# A nanobody against a Natrinema cupin, change by change

A loop tyrosine, offering both an aromatic face and a hydrogen-bonding hydroxyl, marks this site on the Cupin 2 conserved barrel domain protein from Natrinema. The binder is a 117-residue nanobody (VHH).

Target sequence: MTEPLLRRGADLEYETVDAADGLEKAVLLNDDHGAPTFAIRRFVLEPGAEVPKHTNDVEHEQYVLAGEYTVGLEDEEYEVEAGDSLLIPAGTVHWYRNESDRPGAFICAVPNGDDEIELLE

Starting binder: QVQLAESGGGLVQPGGSLRLSCSASGGEDTIIYTGWYRQAPGKQRELVASIFEGSGDSTNYADSVKGRFTISRDNVEKRVYLEMNNLKPEDTAVYYCNAFDHEGSYWGQGTQVTVSS

Folding the sequences together gives this model.
């Protein structure tokens, strides 16, 4: 039985995502915290960050918290800003680029389970 | 709520050194990124150096300052430093620190650095 849990923002730990340049990831809540269905993660795109084209085995739902940056979805590019939302279905080719001089940030929700990243180049 | 204060600016001769300090209060434990920016008269503001808190602290530098400037942080005193060595007249500017948490970014008031003989 899962117990209620509050995690304070000051207690979150970020780790650099090795597959990208300038992408930092913090797991807010996932199955290690007792969440049974999905995980919520927070990402920061440092100034100049580049996340190469890739796919994932599961869908991703995202909400932009801060900044302005570019998201590639298949053959289209989109400029996003705080307040925007994205749906990235499983198998969708996507990438990110933060060409601004300040960080961008987003929340990302994914189903629990294997979230395999497949780099395309 | 987060308030930033820069210090350490001043007048130096070419080839000299300065250390800038950025201190934060009112929520400093939530800061995950600090950047040093500069703006010379008539120029656009540019990012000079940044540090992201995490395992091993990730740092980045503008090409114009690589090898001369070093950014670092002190978790105990909640300060971020910019060590500036081998200063050139081109480095003359107002230097600002910017801190980022997940709600937004915060700026200090700036500190003047002047490199002149």
């Amino acid at each position: 039985m899962t117990e209620p849990l509050l995690r304070r923002g000051a207690d979150l730990e970020y780790e650099t995502v090795d597959a990208a340049d300038g992408l930092e990831k913090a797991v807010l809540l996932n199955d290690d915290h007792g969440a049974p269905t999905f995980a919520i993660r927070r990402f920061v795109l440092e100034p100049g960050a580049e996340v190469p084209k890739h796919t994932n085995d599961v869908e991703h739902e995202q909400y932009v918290l801060a900044g302005e940056y570019t998201v590639g979805l298949e053959d289209e590019e989109y400029e996003v800003e705080a307040g925007d939302s994205l749906l990235i279905p499983a198998g969708t080719v996507h990438w990110y680029r933060n060409e601004s001089d300040r960080p961008g940030a987003f929340i990302c929700a994914v189903p629990n389970g294997d979230d395999e990243i497949e780099l395309l180049e | 709520q987060v308030q930033l204060a820069e210090s350490g600016g001043g007048l130096v001769q070419p080839g000299g050194s300065l250390r800038l300090s950025c201190s934060a209060s009112g929520g400093e434990d939530t800061i995950i990124y600090t950047g040093w920016y500069r703006q010379a008269p008539g120029k656009q503001r540019e990012l000079v150096a940044s540090i992201f808190e995490g395992s091993g602290d990730s740092t980045n530098y503008a090409d114009s300052v690589k090898g001369r400037f070093t950014i670092s942080r002190d978790n105990v005193e909640k300060r971020v430093y910019l060590e500036m060595n081998n200063l050139k007249p081109e480095d003359t500017a107002v230097y600002y620190c910017n801190a980022f948490d997940h709600e937004g970014s915060y700026w200090g008031q700036g500190t003047q650095v002047t490199v002149s003989s």

All structures and effects on binding here are a prediction model's presumably reasonable guesses, and none is measured. Numbering is sequential along each chain, with no antibody scheme.

That tyrosine, target Tyr14, starts against binder Ile32 and Phe52, and Phe52 also reaches target Glu24, Val44 and Glu46. Binder Phe100 covers target Val44, Ala66, Pro103 and Ala105, while binder Tyr33 rests on target Pro47 and Pro103. Each mutant is made from, and compared with, the best design so far, called the template.

## 1. E53I/S58I

For this binder, E53I/S58I is predicted to hinder binding severely. In CDR2, Glu53 only grazes target Tyr14, and Ser58 does the same to target Glu24 and Glu46. With two isoleucines, the binder cannot be placed reliably. Such faint contacts do not explain the loss, and the starting design remains the template.

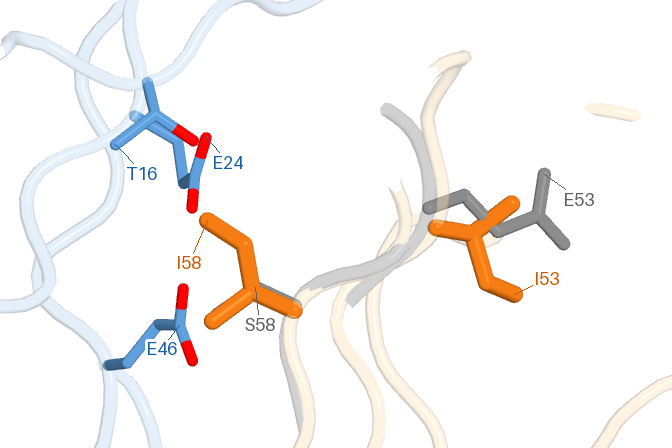
E53I/S58I laid onto the template's pose near target Thr16, Glu24 and Glu46, with old side chains gray, new ones orange and target residues blue. Only one of the repeated predictions is pictured each time, with dashes for its possible hydrogen bonds; the text follows the consensus of the predictions, so the two can differ.

## 2. S105Y

S105Y in the binder strengthens predicted binding. In CDR3, Ser105 hardly reaches target Arg102. Tyrosine lies against target Ala66, Arg102 and Pro103 and hydrogen-bonds to the backbone of Gly67 and Pro103. The ring probably fills unused space while its hydroxyl fixes it in place. This mutant becomes the template.

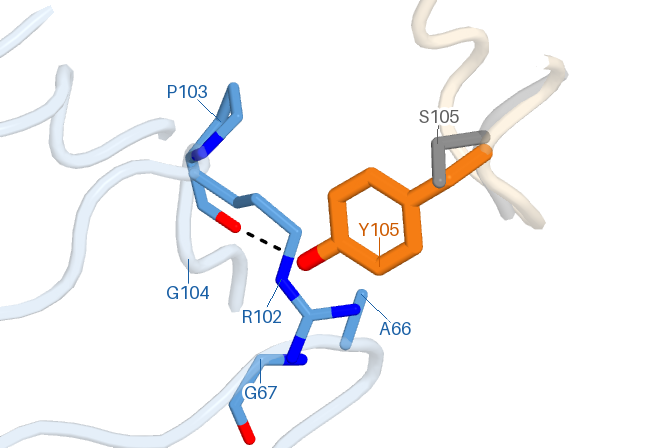
S105Y with target Ala66, Gly67, Arg102 and Pro103.

## 3. D29G/F100M

After D29G/F100M, the binder is expected to hold the target far more loosely than the template does. Gly29 gives up a marginal contact with target Ala10. Met100 keeps target Pro103 but loses Val44, Ala66 and Ala105, although binder Tyr105 gains target Gly67. Uncovering the hydrophobic patch is a likely cause, but the glycine may contribute. Neither change is kept.

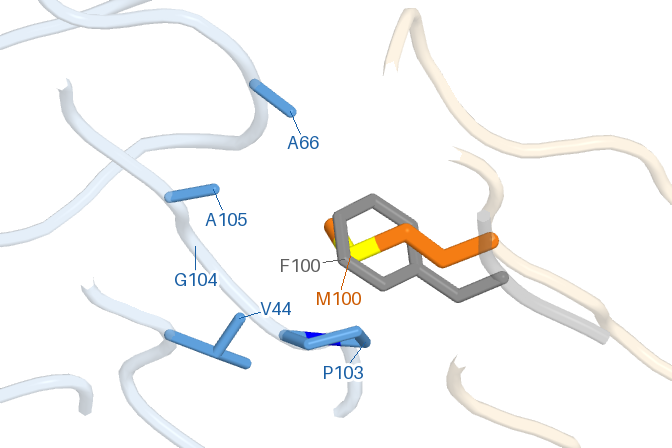
F100M with target Val44, Ala66, Pro103 and Ala105.

## 4. Y33D

Carrying Y33D, the binder forms a modelled interaction far weaker than the template's. Tyr33 in CDR1 leans on target Pro47 and Pro103, whereas the mutant has no dependable docking position. Proline rings pair well with aromatic faces, which a short, charged aspartate cannot supply. Tyr33 stays.

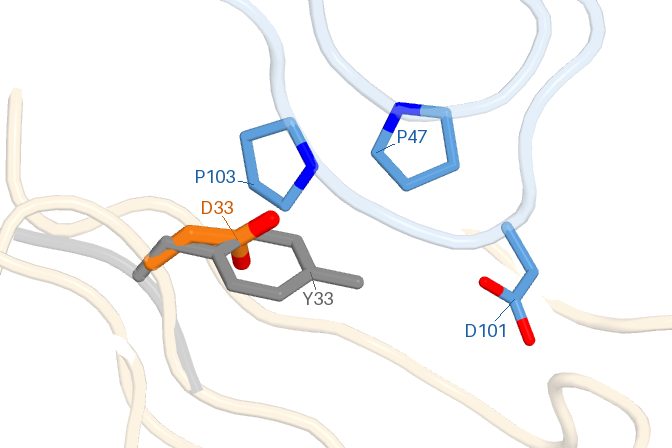
Y33D laid onto the template's pose beside target Pro47, Asp101 and Pro103.

## 5. F52E/H102K

F52E/H102K greatly hinders computed binding and is dropped. It removes the ring touching target Tyr14, Glu24, Val44 and Glu46, along with the histidine against target Arg42. No trustworthy complex emerges. Each new side chain would meet a like charge, so repulsion is plausible at either position.

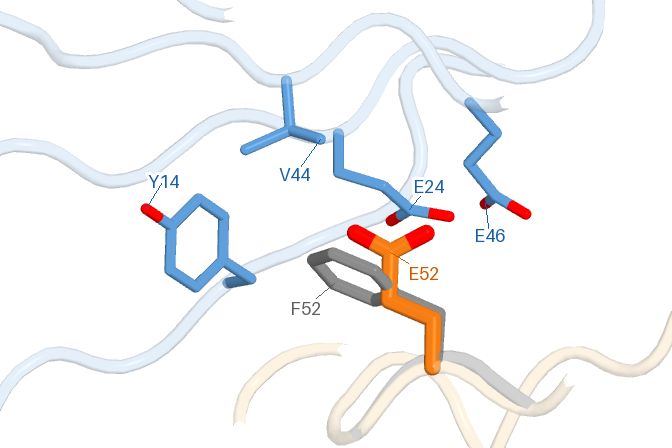
F52E laid onto the template's pose among target Tyr14, Glu24, Val44 and Glu46.

## 6. D29I/Y33R

The CDR1 pair D29I/Y33R sharply weakens predicted binding. Asp29 has little contact with target Ala10 to lose, while Tyr33 covers both target prolines. The mutant's placement is uncertain, so its contacts cannot be read. Losing the ring is again a suspect, though not isolated here, and the template stands.

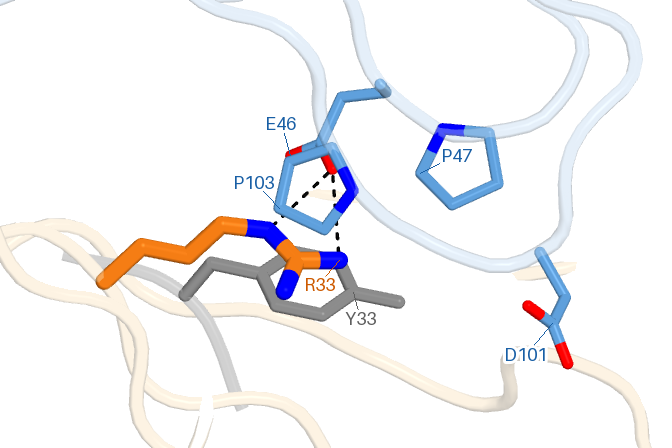
Y33R with target Glu46, Pro47, Asp101 and Pro103.

## 7. Y33N/G54N

After Y33N/G54N, the modelled hold on the target is much looser than the template's. Asn33 replaces the ring on target Pro47 and Pro103, and Asn54 adds a side chain where glycine skims target Tyr14. The binder finds no convincing orientation. This mutant alone cannot separate the two effects, and it is set aside.

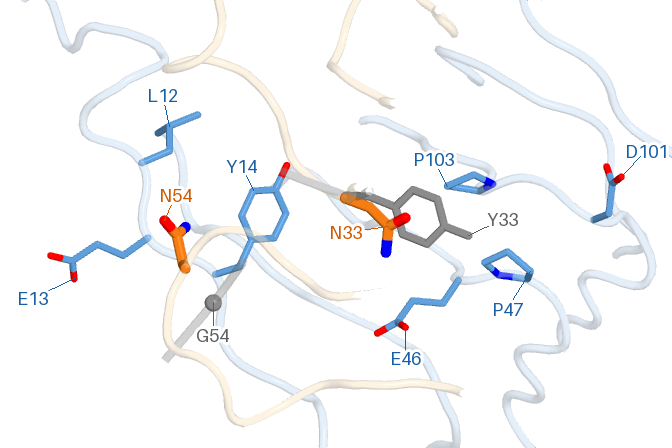
Y33N/G54N laid onto the template's pose near target Tyr14, Pro47 and Pro103.

## 8. G54N

Carrying G54N alone, the binder forms a stronger predicted interaction than the template. Where glycine offered almost nothing, asparagine rests on target Tyr14 and hydrogen-bonds to Thr16 and Glu24. Binder Trp107 also picks up target Arg102. An amide that both donates and accepts hydrogen bonds seems to suit this polar edge, which points to Y33N as the previous mutant's problem. Asn54 enters the template.

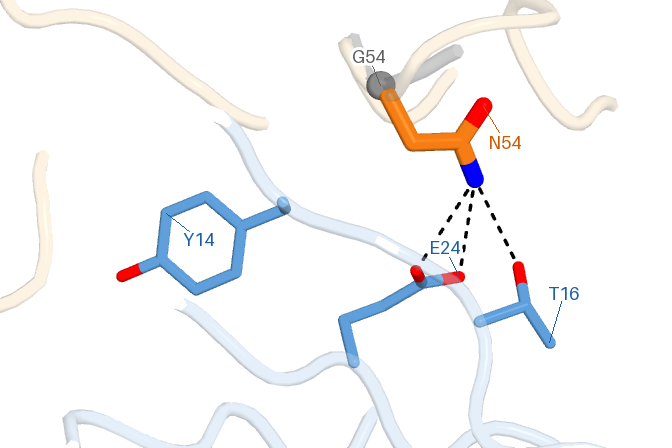
G54N with target Tyr14, Thr16 and Glu24.

## 9. Y33S/E53D

For this binder, Y33S/E53D is expected to hinder binding badly. Ser33 loses target Pro47 and scarcely reaches Pro103, and binder Trp107 leaves target Arg102. Asp53 is as peripheral to target Tyr14 as the glutamate was. The uncovered prolines offer the likelier explanation, and neither change is carried forward.

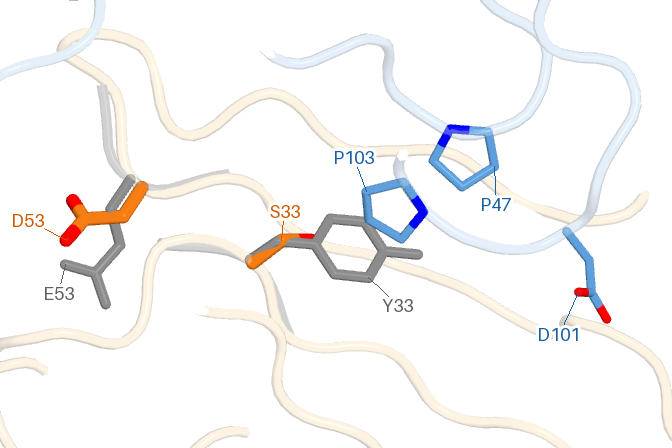
Y33S/E53D with target Pro47, Asp101 and Pro103.

## 10. I32E

I32E in the binder leaves predicted binding about as it is. Glutamate keeps the isoleucine's contact with target Tyr14, adds a hydrogen bond to it and forms a salt bridge with target Arg42. Meanwhile binder His102 stops packing against Arg42, and target Arg102 loses both binder Trp107 and its like-charged neighbour, binder Arg45. Lost packing and the cost of desolvating a carboxylate may cancel the gains. Ile32 stays.

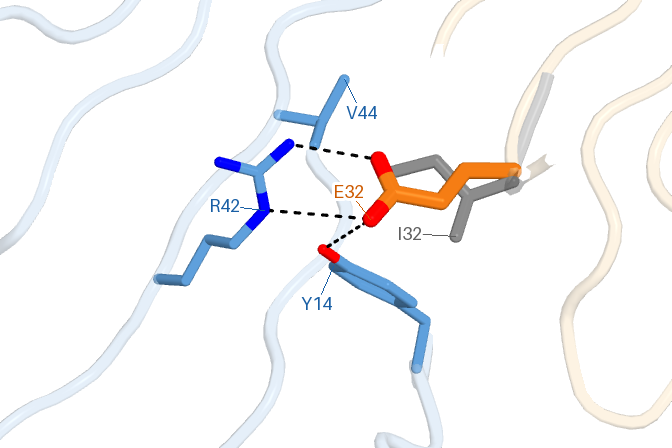
I32E with target Tyr14, Arg42 and Val44.

## 11. F100L

After F100L, the binder is predicted to hold on more loosely than the template. Leucine retains target Val44 and Pro103 but misses Ala66 and Ala105. Hydrophobicity alone appears insufficient, since the flat phenyl ring spans more of the patch. Phe100 is retained.

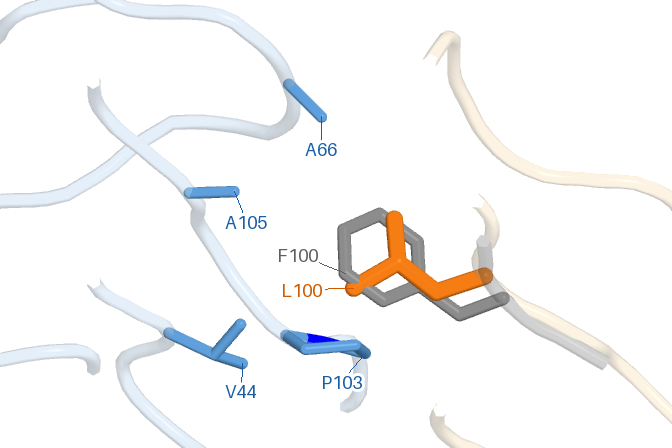
F100L with target Val44, Ala66, Pro103 and Ala105.

## 12. Y33W/H102T

Carrying Y33W/H102T, the binder forms a computed interaction stronger than the template's. Trp33 keeps both target prolines and adds packing and a hydrogen bond with target Glu46. Thr102 still touches target Arg42, without the hydrogen bond His102 makes in the template. Binder Trp107 and the like-charged Arg45 both part from target Arg102. The larger ring plausibly drives the gain, but neither change is tested alone. Both enter the template.

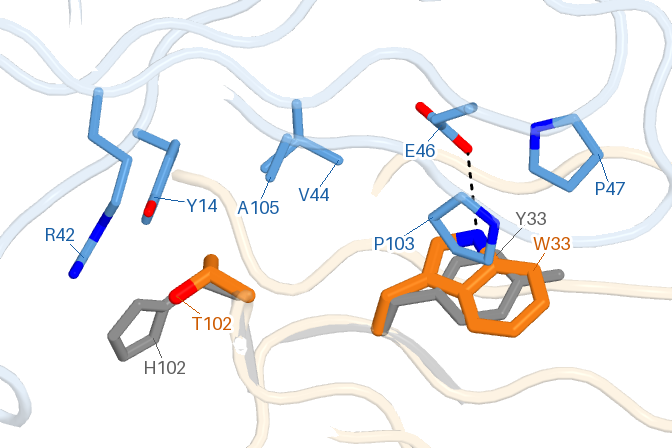
Y33W/H102T with target Arg42, Glu46, Pro47 and Pro103.

## 13. F52Y

F52Y is predicted to hinder binding severely. Tyrosine meets the same target residues as phenylalanine (Tyr14, Glu24, Val44 and Glu46), yet binder Trp33 loses its hydrogen bond and packing with Glu46. The added hydroxyl may crowd a close fit and displace that glutamate. Phe52 stays.

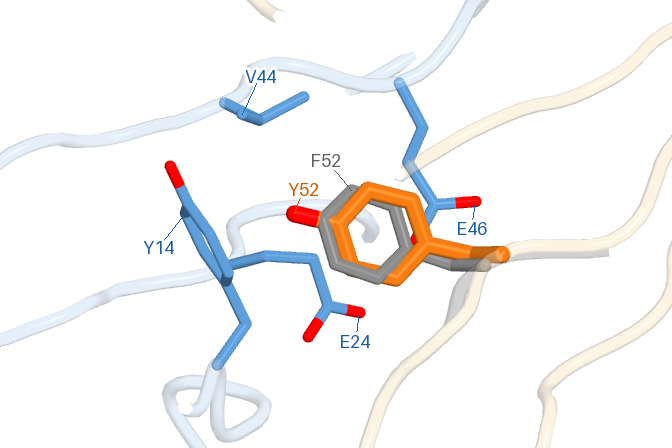
F52Y with target Tyr14, Glu24, Val44 and Glu46.

## 14. F52K/S55Y

The CDR2 pair F52K/S55Y greatly weakens modelled binding. Lys52 forms salt bridges with target Glu24 and Glu46 but abandons Tyr14 and Val44. Tyr55 trades serine's hydrogen bond to target Glu15 for contact with Tyr14 and Glu24. Binder Trp33 also loses target Glu46, and binder Asn54 its bond to target Thr16. Charge pairing apparently cannot repay these losses, and the template is unchanged.

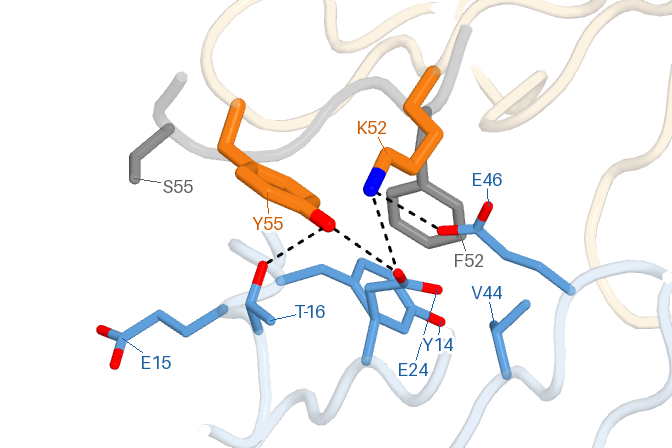
F52K/S55Y with target Tyr14, Glu15, Glu24, Val44 and Glu46.

## 15. S55I

After S55I, the binder is expected to hold on about as tightly as the template. A hydrogen bond to target Glu15 gives way to packing against the same residue. The exchange looks even, suggesting that this bond is dispensable. The template keeps Ser55.

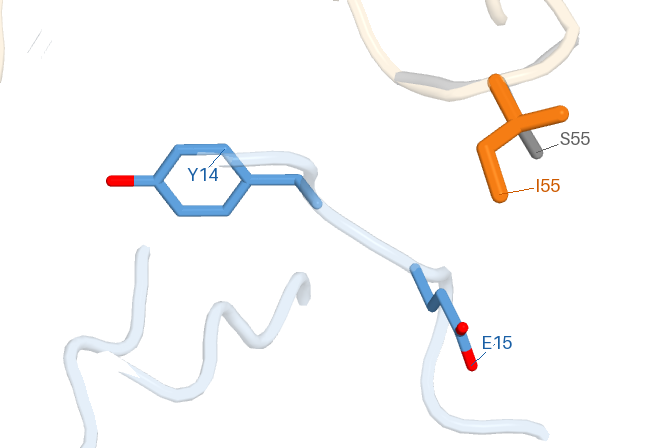
S55I with target Tyr14 and Glu15.

## 16. D29E

Carrying D29E, the binder forms a predicted interaction that roughly matches the template's. The extra methylene turns a glancing contact with target Ala10, in a helix, into packing while preserving the charge. So small a contact probably adds little, and Asp29 remains.

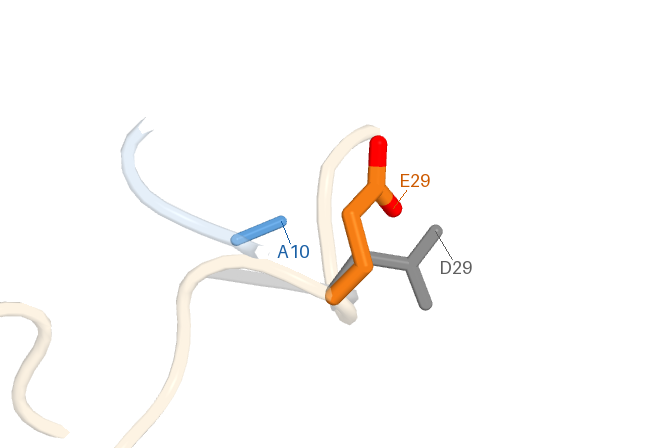
D29E with target Ala10.

## 17. F100W

For this binder, F100W hinders computed binding. Tryptophan still covers target Val44, Ala66, Pro103 and Ala105, but binder Tyr105 loses Ala66 and binder Trp33 loses target Glu46. Where leucine seems too small, the indole seems bulky enough to unsettle its neighbours. The change is dropped.

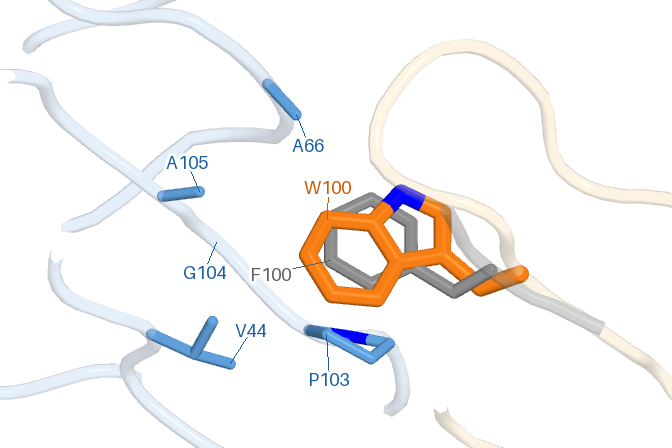
F100W with target Val44, Ala66, Pro103 and Ala105.

## 18. F52W

F52W in the binder weakens predicted binding by a wide margin. The indole keeps target Glu24 and Val44 but loses Tyr14 and Glu46. Binder Trp33 also separates from Glu46, and binder Asn54 no longer bonds to target Thr16. As with tyrosine, a larger ring appears to fit poorly, so Phe52 is kept.

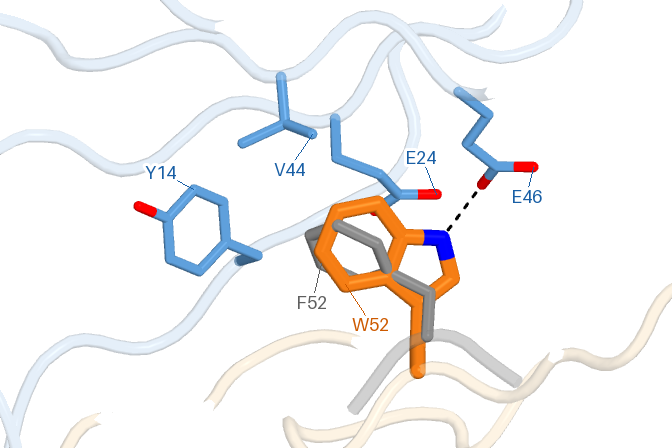
F52W with target Tyr14, Glu24, Val44 and Glu46.

## 19. I32P/F52L

After I32P/F52L, the modelled hold is far looser than the template's. Pro32 still touches target Tyr14, and Leu52 keeps all the phenylalanine's partners except target Glu46. Binder Trp33 and Ser55 lose their hydrogen bonds to the target, binder Ile31 replaces Thr102 against target Arg42, and binder Tyr105 gains target Gly67. Proline may reshape CDR1, leucine may underfill its space, or both. Neither is kept.

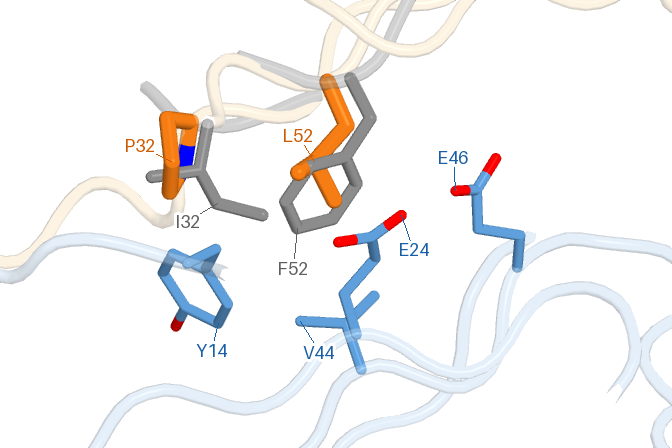
I32P/F52L with target Tyr14, Glu24, Val44 and Glu46.

## The resulting design

The best design is mutant 12, carrying Y33W/G54N/H102T/S105Y. Its predicted binding is far better than the starting design's, and its interface is modelled with confidence.

Final sequence: QVQLAESGGGLVQPGGSLRLSCSASGGEDTIIWTGWYRQAPGKQRELVASIFENSGDSTNYADSVKGRFTISRDNVEKRVYLEMNNLKPEDTAVYYCNAFDTEGYYWGQGTQVTVSS

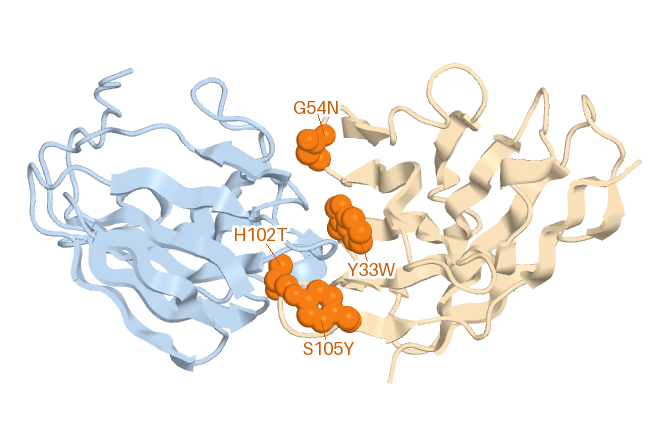
The whole final complex, with the target pale blue, the binder pale orange and the side chains that differ from the start as orange spheres.

## What this target wants

The predictions favor four well-fitted aromatic side chains on the binder. Phe52 sits between target Tyr14, Glu24, Val44 and Glu46, and Phe100 spans target Val44, Ala66, Pro103 and Ala105. Position 33 needs a ring over target Pro47 and Pro103, with tryptophan doing best when accompanied by binder Thr102. Tyr105 combines packing with hydrogen bonds to the target backbone.

Around these rings, the predictions favor binder Asn54 for bonding to target Thr16 and Glu24. The framework also takes part, though it is never varied: Tyr37 and Arg45 engage target Asp101, Leu47 meets target Pro47, and Asn60 bonds to target Glu46. Binder positions 29, 32 and 55 each tolerate a substitution without clear gain.

The predictions argue against non-aromatic polar or charged residues at 33, and against replacing either phenylalanine, even with a similar aromatic. New salt bridges bring no net predicted benefit in the mutants that form them, where existing packing is lost at the same time.